Student: What surface does this nanobody cover on its target, an endospore appendages core domain-containing protein from Bacillaceae?
Target: MCGVYSDSGSACCPQAQIVQEEICGNINELLVAETLWEAPAGSYVSATFQVFNSASSAGSIVTAGDVVLTALPGNTVSESVNNPTLFTVTTLAGITGTYCITLYKRVLA
Starting nanobody: EVQLVESGGGLVQAGESLRLSCAASGSSGGIEQGGWYRQPPGKQREGVAAIVSSGLISYAESVKGRFAISKANAKNTVYLQMNSLRPEDTAVYYCKVQISSRSYWGQGTQVTVSS

Here is the predicted structure of the unmutated complex.
């Protein structure tokens, strides 16, 4: 119910709340199209996908799904997308690295 | 309904070669990325080789120089040429491919290398 009185510039009804989730992990073996995260469409408003590839790695990390990134040894790459559903990784040679996924979803009262 | 058909496994002597094939059917798209895992007896499954859509290739250190991965887009097939086979290469080999953003596993093919 929208019964709260407020001055101009404020919504009468409560705004939706955005909740943040974070998932991180290690990448330290040969992976072939490995799904690191997935969700049904509409589950999340947006996400930022990040991959760090250690300078000691022999090759690159390639992502697929909602973002297509290539992390060279010693680099961090990231991208934000709306309506994320899928994040996969393929490693190109001996790899030491990490990934982090920052997810945002709407919670309604 | 994507179906993967693996073939080319079997029993060979050390030093011989085998060629594994993994053909995808029932898809509207082609293989974007693909590769092979293997599971030696009593051990965890490990990645062997990968090929991505750009054509870049990766190998596990234990097979580098002996195995060659390739992809035939017109046949929607991934191959693994295994040369100079050793008894430690004995394992069930699984292909894994990504088509239309989804990953699919083959059912596995046994490769046994006797000394």
């Amino acid at each position: 119910m929208c019964g709260v009185y407020s001055d101009s510039g404020s919504a009468c009804c409560p705004q939706a709340q955005i909740v943040q989730e974070e998932i991180c992990g290690n990448i330290n073996e040969l992976l072939v199209a490995e799904t690191l995260w997935e969700a049904p469409a509409g589950s999340y408003v947006s996400a930022t996908f990040q991959v760090f590839n250690s300078a000691s790695s022999a090759g690159s990390i390639v992502t697929a799904g909602d973002v297509v990134l290539t992390a060279l040894p010693g680099n961090t790459v990231s991208e934000s997308v709306n309506n994320p559903t899928l994040f996969t990784v393929t490693t190109l040679a001996g790899i030491t690295g990490t990934y982090c996924i920052t997810l945002y979803k709407r919670v309604l009262a | 309904e994507v179906q993967l058909v693996e073939s080319g496994g079997g029993l060979v002597q050390a030093g011989e070669s085998l060629r594994l094939s993994c053909a995808a059917s029932g898809s509207s798209g082609g293989i974007e990325q693909g590769g092979w895992y293997r599971q030696p007896p009593g051990k965890q499954r490990e990645g062997v080789a990968a090929i991505v859509s750009s054509g870049l290739i990766s190998y596990a250190e234990s097979v580098k120089g002996r195995f060659a991965i390739s992809k035939a887009n017109a046949k929607n097939t991934v191959y693994l040429q295994m040369n100079s086979l050793r008894p430690e290469d004995t394992a069930v080999y699984y292909c894994k491919v990504q088509i239309s953003s989804r990953s699919y596993w083959g059912q596995g093919t046994q490769v046994t290398v006797s000394s």

Tutor: A patch of strands and neighbouring loops, where target Val32, Ala33 and Leu92 offer nonpolar surface, Thr88 and Thr90 offer hydroxyls, and Glu34 offers a charge. Every structure and binding outcome here is computed, not measured. Numbering runs sequentially along each chain, without an antibody scheme. Substitutions are always in the binder, and each mutant is compared with the template, the best design so far.

Student: Does p.Gln98Glu + p.Ser101Asn gain or lose affinity?

Tutor: Neither, by prediction, so the template stays. In CDR3, Glu98 keeps glutamine's hydrogen bond to target Thr88, and both new residues bond to the backbone of target Gly65. However, binder Lys96 and Ser103 each lose a backbone bond, which may cancel the gain.

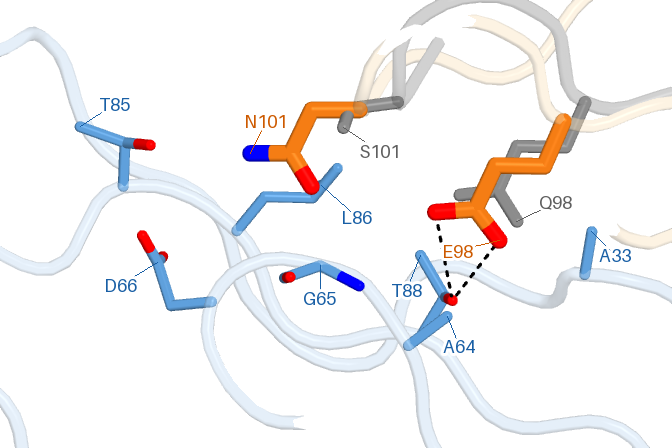
p.Gln98Glu + p.Ser101Asn beside target Gly65 and Thr88, with old side chains gray, new ones orange and target residues blue. Each close-up shows one of several predicted models, with close polar atoms joined by dashes; only those that persist from model to model count as bonds in the text.

Student: Evaluate the effect of p.Gly35Gln + p.Leu56Tyr + p.Ile57Lys + p.Gln98Met.

Tutor: Predicted affinity falls sharply, and no reliable complex emerges. Methionine cannot reproduce Gln98's bond to target Thr88. Glutamine adds bulk where CDR1's Gly35 skims target Val32, and tyrosine replaces the CDR2 leucine resting on target Leu92. Binder Ile57 has no steady contact to lose. The blame cannot be divided.

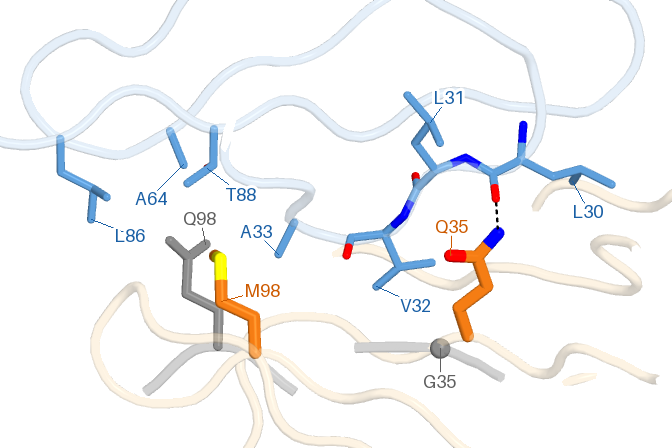
p.Gln98Met and p.Gly35Gln near target Val32, Ala33 and Thr88.

Student: Does p.Ala50Gly + p.Tyr59Thr + p.Ser103Thr make the binder less effective?

Tutor: Yes, much less, in the prediction. In CDR2, Ala50 brushes target Leu30 to Val32, Thr90 and Thr91, whereas glycine reaches only Val32. Binder position 59 shifts its faint contact from target Leu30 to Leu92 and Ala93. In CDR3, Thr103 loses serine's bond to the backbone of target Ala33. Other contacts loosen too, suggesting a poorer overall fit.

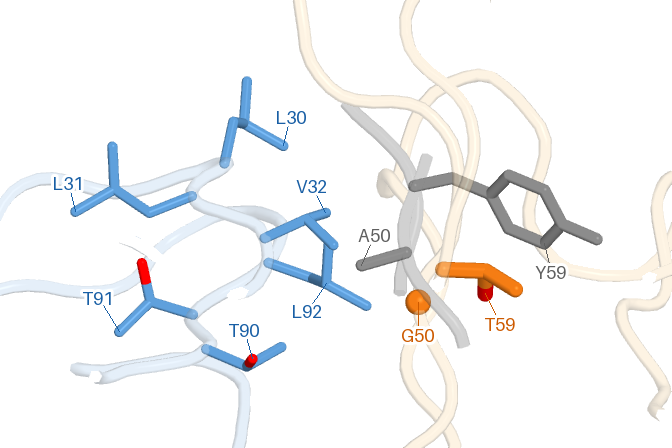
p.Ala50Gly and p.Tyr59Thr near target Leu30, Val32 and Leu92.

Student: How would you describe the impact of p.Gln33Thr + p.Gly35Glu + p.Lys96Leu?

Tutor: Most likely very negative, as the model finds no convincing placement. In the template, CDR3's Lys96 bonds to the backbone of target Val32 and Ala33 and forms a salt bridge with Glu34. Leucine can do neither. The shorter Thr33 may also miss the bond from CDR1's Gln33 to target Thr90, while Glu35 brings charge beside target Val32.

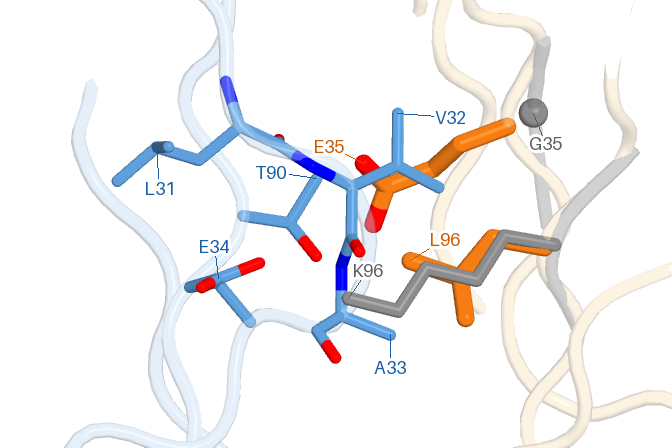
p.Lys96Leu and p.Gly35Glu laid onto the template's pose, near target Val32, Ala33 and Glu34.

Student: Would p.Ile57Asp + p.Ser58Lys disrupt binding?

Tutor: Yes, severely, the prediction says, leaving no dependable pose. CDR2's Ser58 lies against target Leu92 and bonds to the backbone of Thr91 and Ala93. A long lysine may not fit there, though the new charge at binder position 57 could also matter.

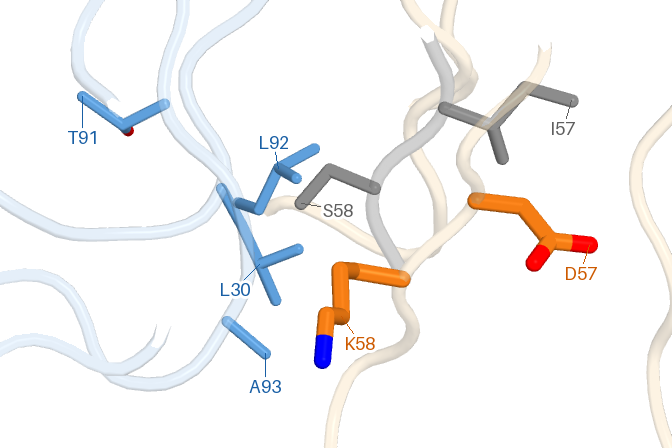
p.Ser58Lys and p.Ile57Asp near target Thr91, Leu92 and Ala93.

Student: Briefly: p.Gly34Val + p.Ala50Asp + p.Val52Thr + p.Ser101Leu and binding?

Tutor: Predicted to impair it greatly, with no settled complex. Asp50 puts charge by a largely nonpolar patch, and Thr52 adds polarity where CDR2's valine meets target Thr90 and Leu92. Binder Gly34, in CDR1, and Ser101 only graze target Val32 and Leu86, respectively. Burying the aspartate is one plausible cost.

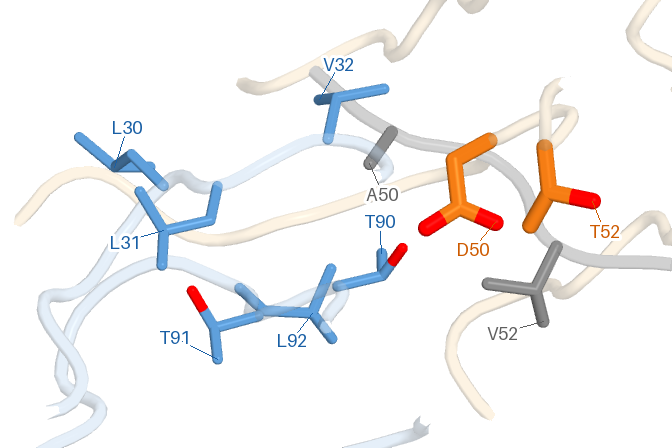
p.Ala50Asp and p.Val52Thr near target Val32, Thr90 and Leu92.

Student: Does p.Tyr59Gly + p.Ser101Gly gain or lose affinity?

Tutor: It gains predicted affinity and becomes the template. Both positions remain marginal, near target Leu30 and Leu86 respectively, so their own contacts don't explain it. Elsewhere, binder Gln33, Val52 and Ser58 gain packing on target Thr90, Val62 and Ala93, while framework Tyr37 loses its bond to target Glu34. Perhaps the glycines let the loops settle differently.

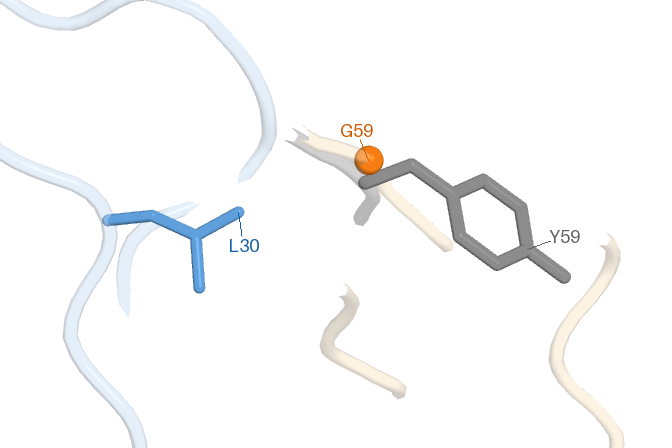
p.Tyr59Gly beside target Leu30.

Student: Evaluate p.Gln33Glu + p.Leu56Glu + p.Gly101Asn.

Tutor: Computed affinity drops a long way. Glu33 and Glu56 still rest on target Thr90 and Leu92, while Asn101 merely skims target Ala64, Gly65 and Leu86. Binder Val52 loses target Leu92. The two acids gain no hydrogen bonds, so they may be shedding water without compensation.

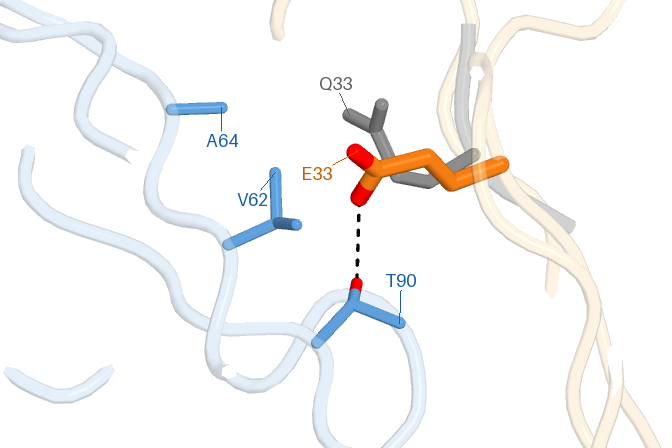
p.Gln33Glu near target Val62, Ala64 and Thr90.

Student: Does p.Lys96Leu + p.Gln98Asp make the binder less effective?

Tutor: Yes, far less by prediction, and its position becomes uncertain. Leucine again removes the amine that bonds to the backbone of target Val32 and Ala33. Aspartate, shorter than glutamine, may also fall short of target Thr88.

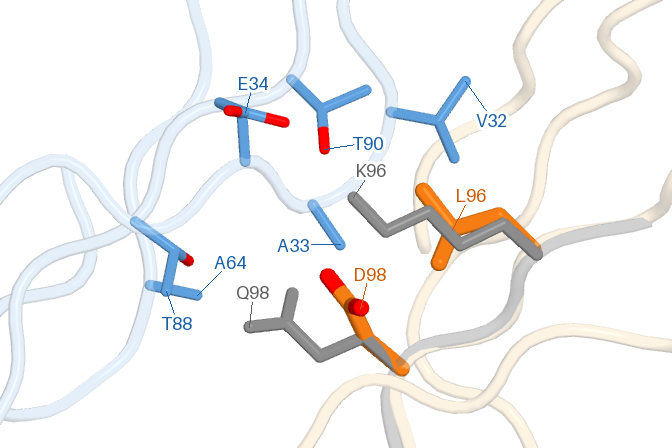
p.Lys96Leu + p.Gln98Asp overlaid on the template's pose, near target Val32, Glu34 and Thr88.

Student: What is the impact of p.Gln33Tyr + p.Ala50Thr + p.Gln98Ile?

Tutor: Strongly negative, most likely, with no trustworthy modelled pose. Isoleucine cannot hydrogen-bond to target Thr88 as Gln98 does. Tyr33 adds a ring by target Thr90, and Thr50 adds a branch where alanine already brushes the target. Either might crowd the interface.

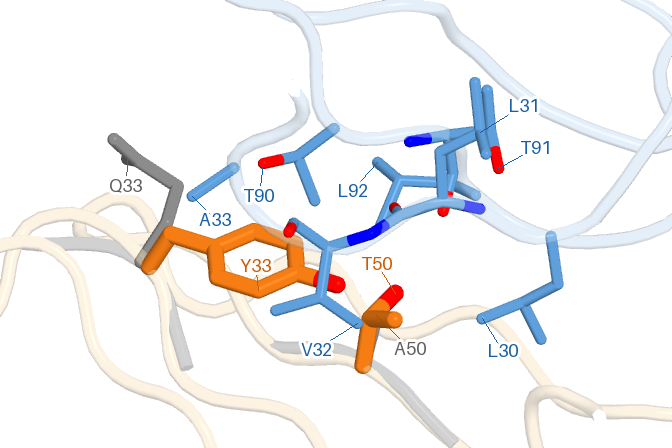
p.Ala50Thr and p.Gln33Tyr placed on the template's pose, near target Val32, Thr90 and Leu92.

Student: Would p.Gly35Ala + p.Lys96Gly disrupt binding?

Tutor: Yes, the predicted disruption is large, with no reliable docking. Glycine removes the whole side chain with which Lys96 engages target Val32, Ala33 and Glu34. That seems the likelier cause, but even a methyl at binder position 35 might crowd target Val32.

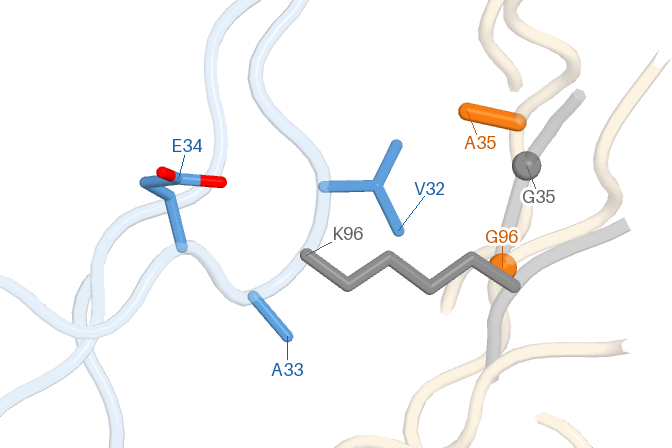
p.Lys96Gly + p.Gly35Ala near target Val32, Ala33 and Glu34.

Student: Briefly: p.Gln33Glu + p.Leu56Glu + p.Gly101Asn + p.Ser103Pro?

Tutor: It improves predicted binding, and all four carry forward. Pro103 trades serine's bond to target Ala33 for packing on Ala33 and Thr88. Glu33 adds target Val62 to its Thr90 contact, Glu56 bonds to target Ser60 while keeping Leu92, and Asn101 settles on target Gly65. Binder Tyr37 regains its bond to target Glu34, although Lys96 loses its salt bridge and Val52 loses target Leu92.

The other three substitutions fare badly without proline, so it makes the difference in this setting. Its ring may stiffen CDR3 and seat the binder so that the others find partners.

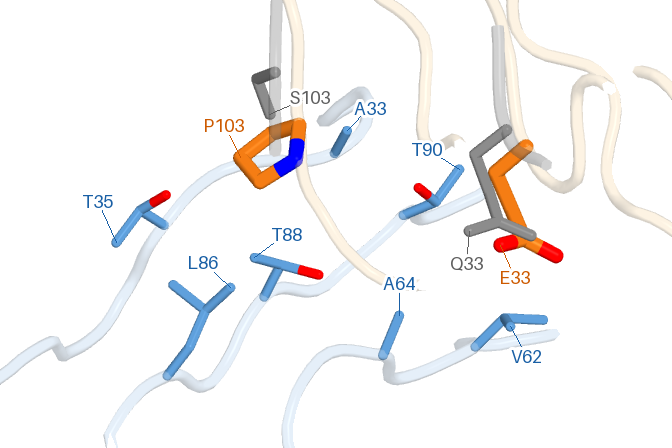
p.Gln33Glu and p.Ser103Pro near target Ala33, Val62, Thr88 and Thr90.

Student: Does p.Ser58Gly + p.Gly59Tyr + p.Gln98Glu gain or lose affinity?

Tutor: It gains, by prediction, and is the new template. Gly58 gives up serine's packing and its bond to target Ala93, the restored Tyr59 stays peripheral, and Glu98 keeps glutamine's contacts with target Ala33, Ala64 and Thr88. The gains lie elsewhere: binder Tyr37 meets target Leu31, Glu56 bonds to the backbone of target Ser60, and Asn101 forms a main-chain bond with target Gly65. This suggests closer seating, though no single substitution can be credited.

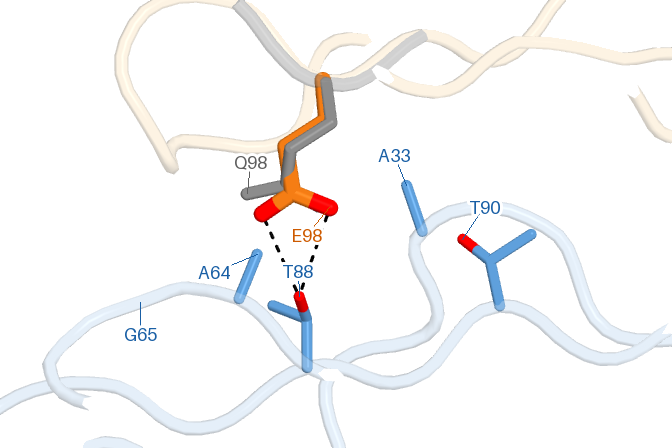
p.Gln98Glu near target Ala33, Ala64 and Thr88.

Student: Evaluate p.Glu33Phe + p.Asn101Arg.

Tutor: Expected affinity decreases greatly. Phe33 keeps target Val62 but exchanges Thr90 for Ala64. Arg101 still touches target Gly65, without asparagine's main-chain bond or Ala64 contact. Binder Glu98 also leaves target Ala64 and bonds to Gly65, so the larger side chains may displace CDR3.

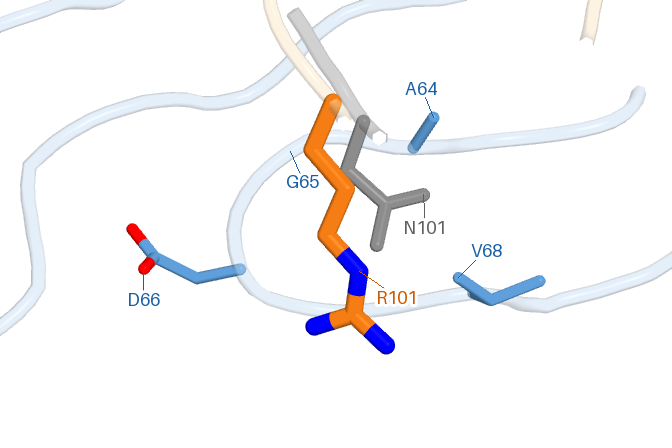
p.Asn101Arg near target Ala64, Gly65 and Asp66.

Student: Does p.Glu33Asp + p.Glu56Ser make the binder less effective?

Tutor: Yes, it is predicted to be weaker. Asp33 only grazes target Val62 and Thr90, while Ser56 loses the bonds to target Ser60 and most contact with Leu92. CDR3 loosens as well. Asp33 keeps the charge, so reach seems to matter.

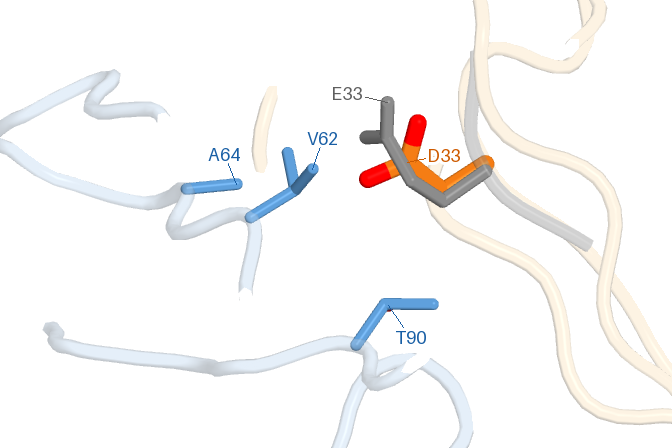
p.Glu33Asp near target Val62 and Thr90.

Student: How would you describe the impact of p.Gly35Leu + p.Glu56His + p.Gly58Ala?

Tutor: Very negative, in all likelihood, as no clear complex is predicted. Histidine may not reproduce Glu56's bonds to target Ser60, and side chains replace glycines lying near target Val32 and Leu92. The earlier templates accommodate Ser58, so alanine's size alone is a weak explanation.

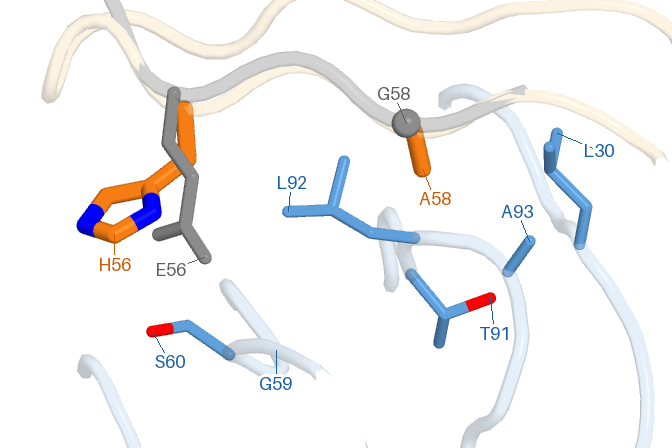
p.Glu56His and p.Gly58Ala laid onto the template's pose, near target Ser60, Leu92 and Ala93.

Student: Would p.Glu56Gln + p.Gly58Lys + p.Val97Pro + p.Arg102Asn disrupt binding?

Tutor: Yes, heavily, in the model, which cannot place the binder with confidence. Gln56 removes the charge facing target Ser60, and Lys58 adds bulk by target Leu92. CDR3's Val97 and Arg102 only skim target Ala33 and Leu86, but proline could distort the backbone next to binder Lys96.

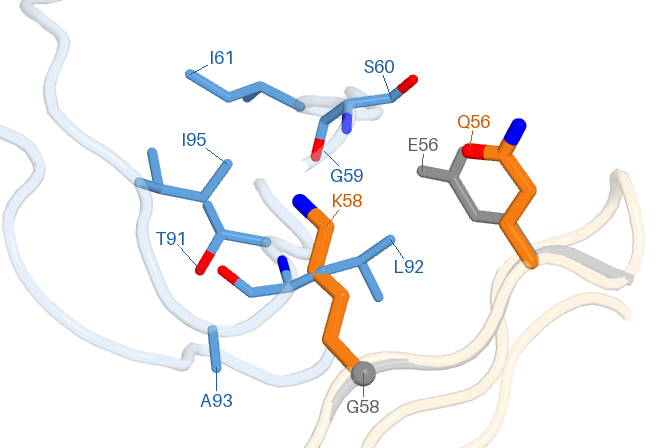
p.Glu56Gln and p.Gly58Lys overlaid on the template's pose, near target Ser60, Leu92 and Ala93.

Student: Briefly: p.Ala50Leu + p.Glu56Gln + p.Gly58Val + p.Glu98Thr?

Tutor: Predicted binding is badly impaired, with no credible pose. Leu50 and Val58 enlarge small residues around target Leu92, Gln56 may hold target Ser60 less well, and Thr98 may lack glutamate's reach to target Thr88. Any of these could contribute.

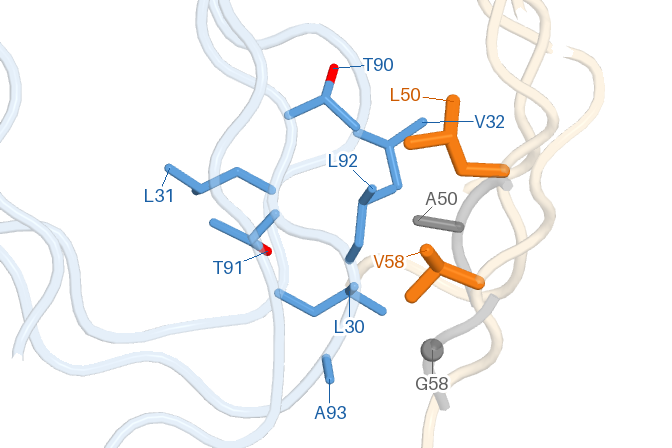
p.Ala50Leu and p.Gly58Val near target Leu30, Val32 and Leu92.

Student: Does p.Glu33Asp + p.Val52Tyr + p.Glu98Leu gain or lose affinity?

Tutor: It loses predicted affinity. Tyr52 keeps valine's packing, adds target Leu92 and bonds to the backbone of target Ser60 and Thr90. Asp33 also bonds to target Thr90, but leaves Val62. Meanwhile, Leu98 loses target Thr88, and binder Glu56 loses its bonds to target Ser60, perhaps displaced by the tyrosine. The new contacts apparently don't repay those losses.

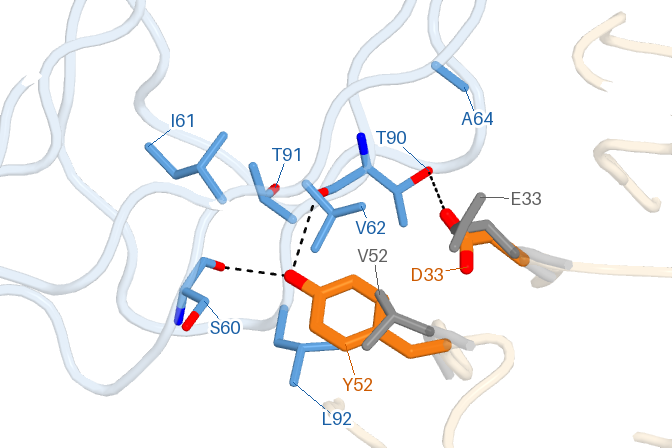
p.Val52Tyr and p.Glu33Asp near target Ser60, Val62 and Thr90.

Student: Which design comes out best overall?

Tutor: The one carrying p.Gln33Glu + p.Leu56Glu + p.Ser58Gly + p.Gln98Glu + p.Ser101Asn + p.Ser103Pro relative to the start. It is predicted to bind far better, with a confidently modelled interface.
Final nanobody: EVQLVESGGGLVQAGESLRLSCAASGSSGGIEEGGWYRQPPGKQREGVAAIVSSGEIGYAESVKGRFAISKANAKNTVYLQMNSLRPEDTAVYYCKVEISNRPYWGQGTQVTVSS

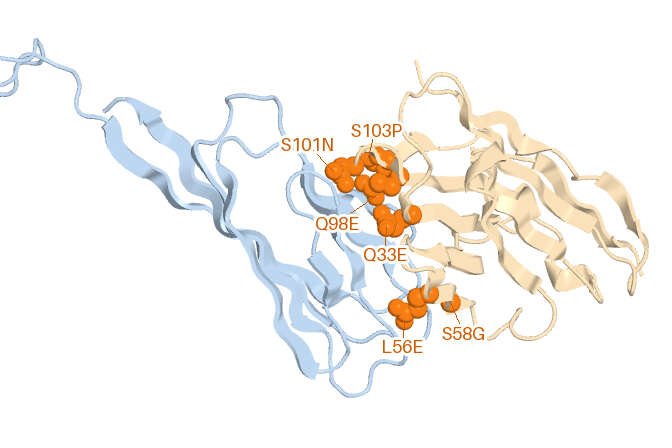
The final complex, with the target pale blue, the binder pale orange and side chains that differ from the start as orange spheres.

Student: What does this target want from a binder?

Tutor: The predictions favor binder Tyr37 and Lys96 bonding to the exposed backbone around target Val32 and Ala33; the lysine's salt bridge appears dispensable. They favor side chains long enough to pack and polar enough to bond: Glu56 for target Ser60 and Leu92, and glutamate or glutamine at 98 for target Thr88. Binder Glu33 and Val52 cover target Val62 and Thr90, while Asn101 meets target Gly65. Pro103, against target Ala33 and Thr88, lets the combination of Glu33, Glu56 and Asn101 pay off.

They also favor keeping binder Gly35 and Ala50, with glycine or serine at 58. Avoid replacing Lys96, crowding those small positions, or making 98 short or nonpolar, bearing in mind that these warnings all come from substitutions made in combination.